Editing a helical minibinder against IgLON5

The target is an Ig-like C2-type domain of human IgLON family member 5 (IgLON5).

Target sequence: PARIVNISSPVTVNEGGNVNLLCLAVGRPEPTVTWRQLRDGFTSEGEILEISDIQRGQAGEYECVTHNGVNSAPDSRRVLVTVNYP

Starting minibinder, 92 residues: SMAAILQEEVDAIRTAIRKLKRLMRRTRMRIAFHRAYGSRSARGEQKQRQNIQLLQLLEQVLRQNRRLLRRLKRLLRRAERREGVAPSHDDD

Predicted complex (target, then binder):
Amino acid sequence: PARIVNISSPVTVNEGGNVNLLCLAVGRPEPTVTWRQLRDGFTSEGEILEISDIQRGQAGEYECVTHNGVNSAPDSRRVLVTVNYP
Amino acid sequence: SMAAILQEEVDAIRTAIRKLKRLMRRTRMRIAFHRAYGSRSARGEQKQRQNIQLLQLLEQVLRQNRRLLRRLKRLLRRAERREGVAPSHDDD
């Protein structure tokens, strides 16, 4: 079954900055990782979520979801991204 | 059992280290690519700025991943001690 063994800490960034979040998962079969924003339909495939030139509207909780194709419930964790602006 | 739980933790940390090393290799290749493909002058000023920002992000990612790798190696050593694995010698 898939499980998350490391995930980035919550991040605070100035508007216009860059964000890089990492989610490492292990299991057999090797899991795939999807990042999603809880508010929107945003998704991104892979262990790394990159956001360039982040805008204030992109702040919020992002969720790392793992799947390895078995019937077990996927493991997931959330990361808060805070965007500072004047 | 406790022994099985500790072994699973060791195996998971080892796997995480292997995955992180793979991601770091990919990031180094991306840095090399974007340095070689670097933007040119004047009309491409915004594109040049975007390329510089991407390179800065990738370098930051690599630094963060190096720190994480050190942390995972420390966690691995601690987990191996809890399982009772004897220290190995790297004399070979």

All structures and binding outcomes here are computed predictions, with no experiments behind them.

The first variant carries D90→F, and its predicted affinity is higher than that of the starting design. Position 90 lies in a loop near the binder's C terminus, where neither the acidic aspartate nor the aromatic phenylalanine keeps in contact with the target, so the contacts do not explain the gain. This variant becomes the reference, the best design so far, on which new edits are made and against which they are judged.

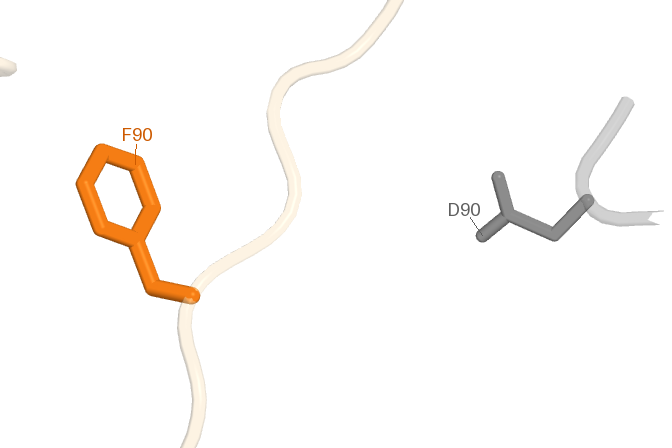
D90→F, with the old binder laid onto the new pose, the old side chain gray and the new one orange; target residues, blue in close-ups, are too distant to appear here. Dashes in these pictures mark polar contacts in a single prediction; some don't hold up in repeat predictions, and the text doesn't count them.

L23→I, in the binder's first helix, is predicted to stabilize the complex. Both side chains rest against target I48, so the hydrophobic pairing is preserved. Isoleucine branches closer to the backbone, and that shape may fit this patch better. I23 joins F90 in the reference.

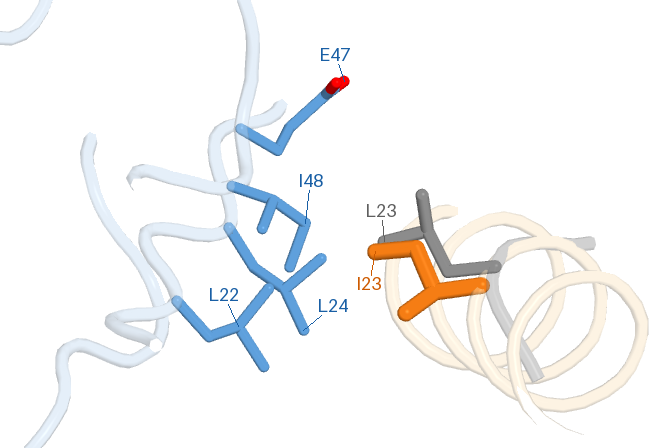
L23→I beside target L22, L24, E47 and I48.

With A12→R + K19→R + L54→M, computed binding goes down sharply. In the reference's first helix, A12 lies against target V26. Binder K19 touches target L24 and E30, hydrogen-bonds to the backbone of target A25, and forms salt bridges with target E30 and E47. L54, in the second helix, only grazes target N18 and E50.

The variant cannot be placed reliably on the target, leaving no new contacts to inspect. Arginine keeps the charge at 19 but has a broader tip, and at 12 it adds considerable bulk. Either could disturb the fit, but no edit can be singled out, and all three are dropped.

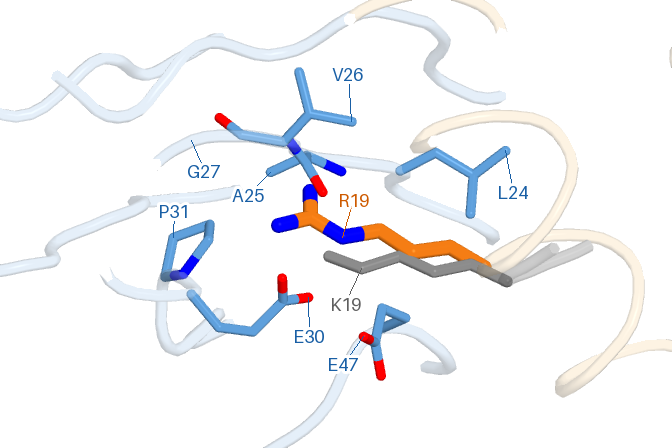
K19→R, with the variant laid onto the earlier pose, near target L24, A25, E30 and E47.

I23→D gives a much lower predicted affinity. Where isoleucine leans on target I48, the variant has no dependable binding pose at all. Aspartate probably suits this spot poorly because it brings a negative charge next to a hydrophobic side chain and close to the target's acidic E47. I23 stays.

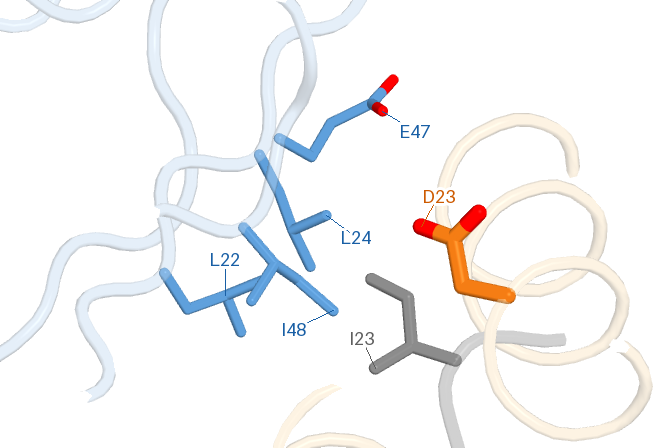
I23→D with target L22, L24, E47 and I48.

For K19→L, the predicted effect is strongly negative. Leucine cannot reproduce lysine's salt bridges to target E30 and E47 or its hydrogen bond to the target A25 backbone, and no convincing complex emerges. The reference's current pose seems to depend on those polar links, and the lysine is retained.

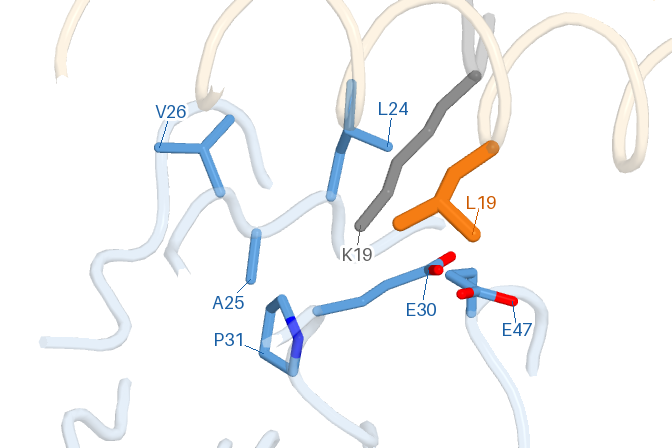
K19→L among target L24, A25, E30 and E47.

A16→N leaves computed binding about the same. The first-helix alanine only brushes target V5, L24 and V26, whereas asparagine sits against V5 and L24 and hydrogen-bonds to target N6. The binder also shifts: its E9 pairs with target R3, its L20 meets target L24, and its Q46 hydrogen-bonds to the target G16 backbone. In exchange, binder K19, L57 and V61 lose their contacts with target E47, N18 and N20, respectively. Gains and losses may simply cancel, and the edit is not kept.

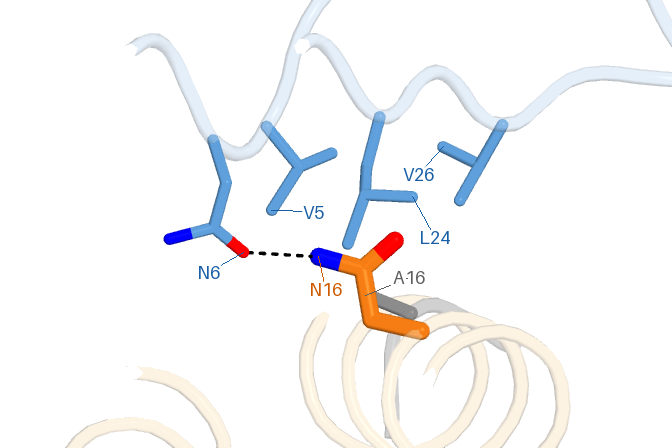
A16→N next to target V5, N6, L24 and V26.

L20→I is predicted to destabilize the complex greatly. This first-helix leucine lightly touches target L22 and L24. Isoleucine instead meets target I48 in a shifted pose, and binder K19 no longer rests on target L24. The new branching may steer the helix into a poorer position, even though the same swap helps at 23. The reference keeps L20.

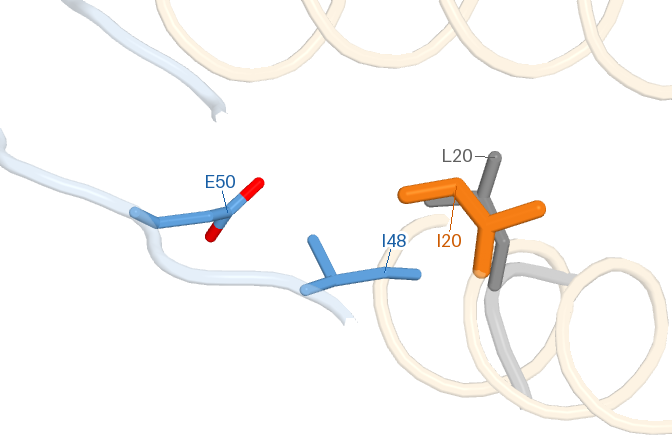
L20→I, with the old binder laid onto the new pose, near target I48 and E50.

Computed binding goes up with R26→E. Neither residue at this first-helix position has a lasting contact with the target. Reversing the charge could alter the electrostatics of an arginine-rich helix, but the contacts offer no explanation. E26 is carried forward with I23 and F90.

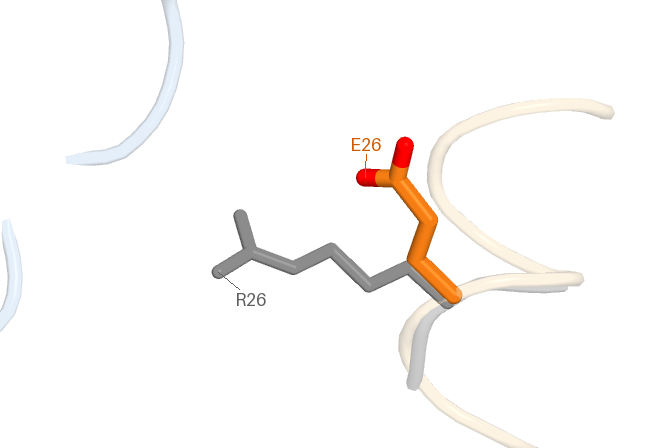
R26→E, with no target residue near enough to draw.

Predicted affinity is lower for V61→N, in the second helix. Valine lies against target N20. Asparagine keeps that contact and adds a hydrogen bond to it, while binder K19 gains packing against target E30. An extra hydrogen bond need not be a net gain: the amide must give up bonds to water, and either that cost or asparagine's poor fit to helices may dominate here. V61 remains.

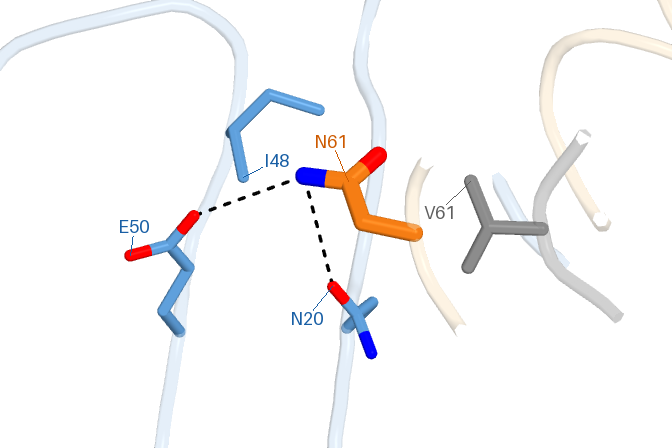
V61→N alongside target N20, I48 and E50.

The predicted effect of Q60→R is neutral. Neither glutamine nor arginine engages the target from this second-helix position, so the added charge apparently finds no partner there. The reference is unchanged.

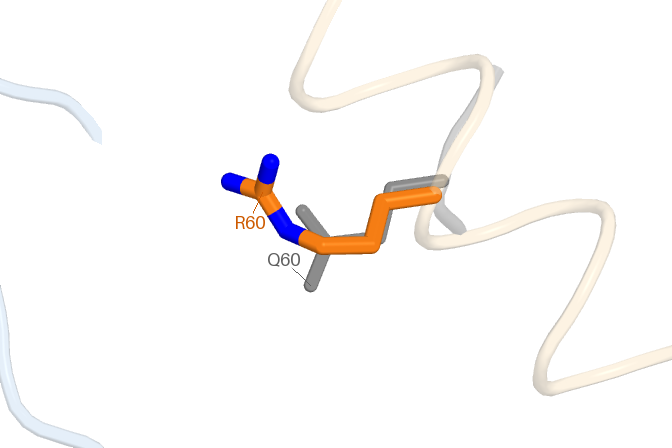
Q60→R, with no target residue within drawing range.

Q53→I is predicted to destabilize the complex. From the second helix, glutamine skims target G16 and N18, while isoleucine skims only N18. A hydrophobic side chain may be a poor match for this polar edge, though such faint contacts are thin evidence. The edit is discarded.

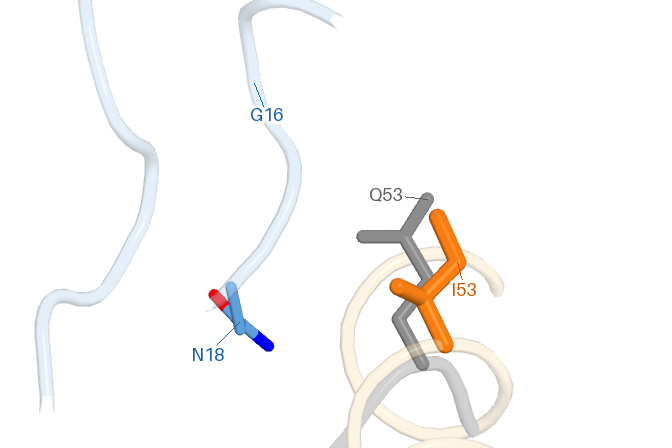
Q53→I near target G16 and N18.

K19→H sends computed binding far down. In the current reference, lysine bonds to the target A25 backbone and forms a salt bridge with target E30; with histidine, the binder finds no well-defined placement. Histidine is shorter and mostly uncharged at neutral pH, so it probably cannot maintain those links. It is not adopted.

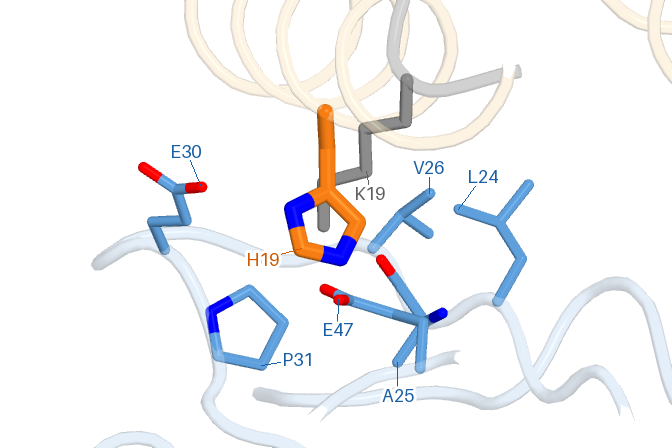
K19→H with target L24, A25, E30 and E47.

The combination A12→T + Q53→R + L68→M has a large negative predicted effect. Binder position 12 trades packing on target V26 for a hydrogen bond to target R3, and R53 only grazes target N18. In the second helix, M68 keeps leucine's contact with target N6 and also reaches target L22, while binder I23 picks up target E47. These added contacts do not account for the loss, and the blame cannot be divided among the edits. None is kept.

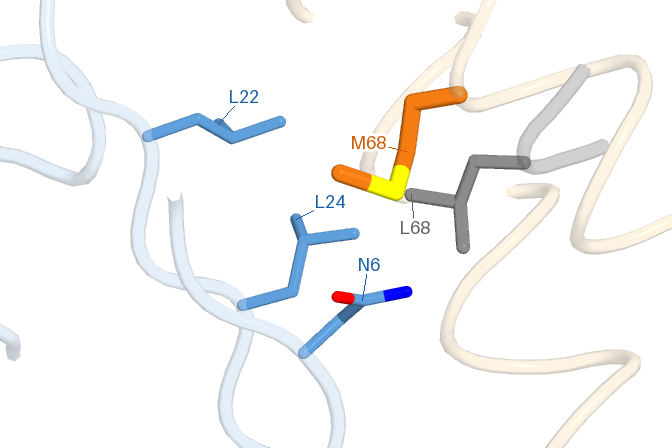
L68→M beside target N6, L22 and L24.

With R71→N, predicted affinity is essentially unchanged. The second-helix arginine makes glancing contact with target N6, which the shorter asparagine gives up. That contact seems to contribute little, and the reference stays as it is.

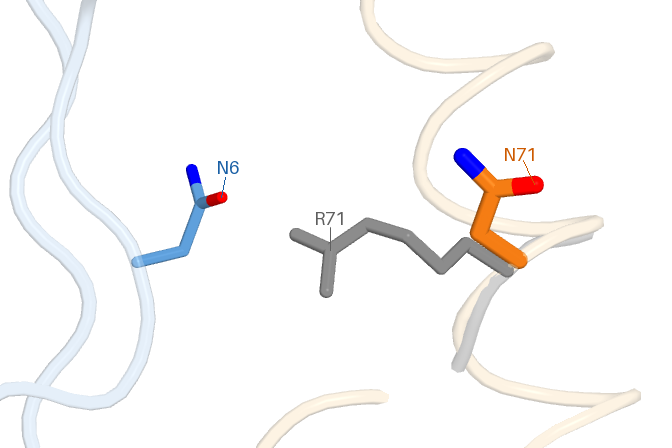
R71→N and target N6.

K19→G is predicted to destabilize the complex severely. Glycine removes the side chain that links to target A25 and E30, and no reliable pose remains. It offers no packing in return and may also loosen the first helix. The edit is rejected.

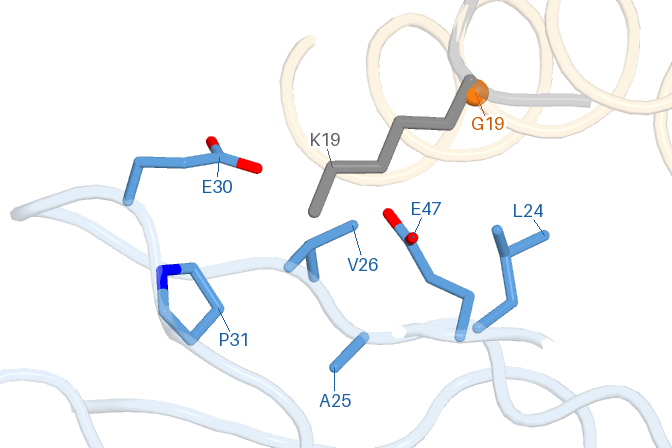
K19→G, with the variant laid onto the earlier pose, near target L24, A25, E30 and E47.

For K19→I + K21→H + R30→P, all in the first helix, the predicted effect is positive. Position 19 gives up its bonds to target A25 and E30 and instead nestles against target L24 and E47. Position 21 stays out of contact before and after. Proline at binder position 30 removes a salt bridge to target E50 and may bend or fray the helix.

The pose shifts as well. Binder R18 now forms the salt bridge with target E30, binder E9 pairs with target R3, and binder I23 gains target E47. Binder L57, V61 and L68 leave target N18, N20 and N6, respectively. The handover to R18 may explain why losing K19 is tolerated here, when its single replacements are so costly in the predictions. No variant isolates any of these three edits, so the credit belongs to the set, and all are kept.

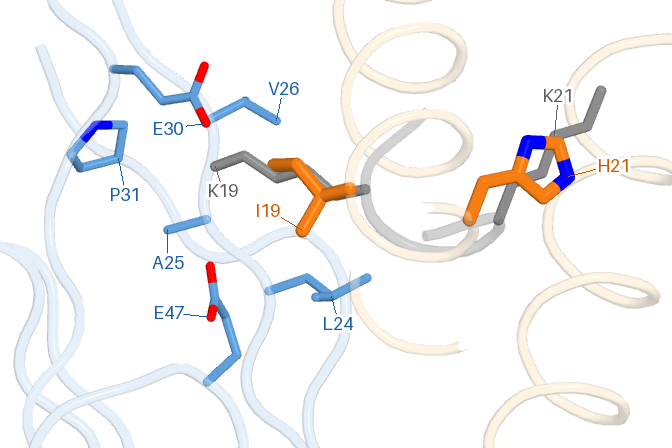
K19→I + K21→H, with target L24, A25, V26, E30 and E47.

This variant is the best overall, with a predicted affinity far higher than the start's and a confidently modelled interface. It carries K19→I + K21→H + L23→I + R26→E + R30→P + D90→F.

Final sequence: SMAAILQEEVDAIRTAIRILHRIMRETRMPIAFHRAYGSRSARGEQKQRQNIQLLQLLEQVLRQNRRLLRRLKRLLRRAERREGVAPSHFDD

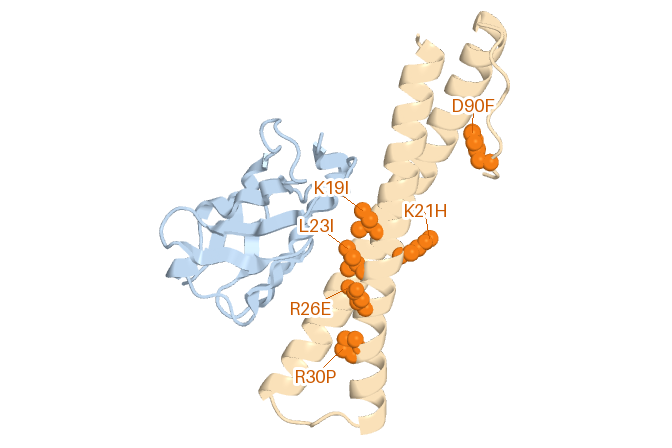
The whole final complex, with the target pale blue, the binder pale orange and side chains that differ from the start as orange spheres.

Against this target, the predictions favor a hydrophobic center laid across the strand residues L22, L24, V26 and I48. The binder's first helix puts T15 on target V26, I19 and L20 on target L24, and I23 on target I48. Its second helix adds L54 at target N20 and I48, L57 at target N20, and L58 and V61 at target L22. Shape matters alongside hydrophobicity: isoleucine is preferred at 23 and leucine at 20, at least in the earlier pose where they are compared.

Around that center, the favored model matches charges, pairing binder E9, R18, R22 and K47 with target R3, E30, E47 and E50, respectively. Amide side chains serve the polar surface. Binder Q46 hydrogen-bonds to target G16 and N18, binder Q50 to target V19, N20, I51 and S52, and binder N65 to target N6. These roles come from the final structure, since no edit tests them directly.

The predictions disfavor aspartate at binder position 23, asparagine at 61 and isoleucine at 53. They also suggest keeping a positive partner for target E30, whether K19 or, in the shifted pose, R18, and replacing that lysine only when another side chain can take over the pairing.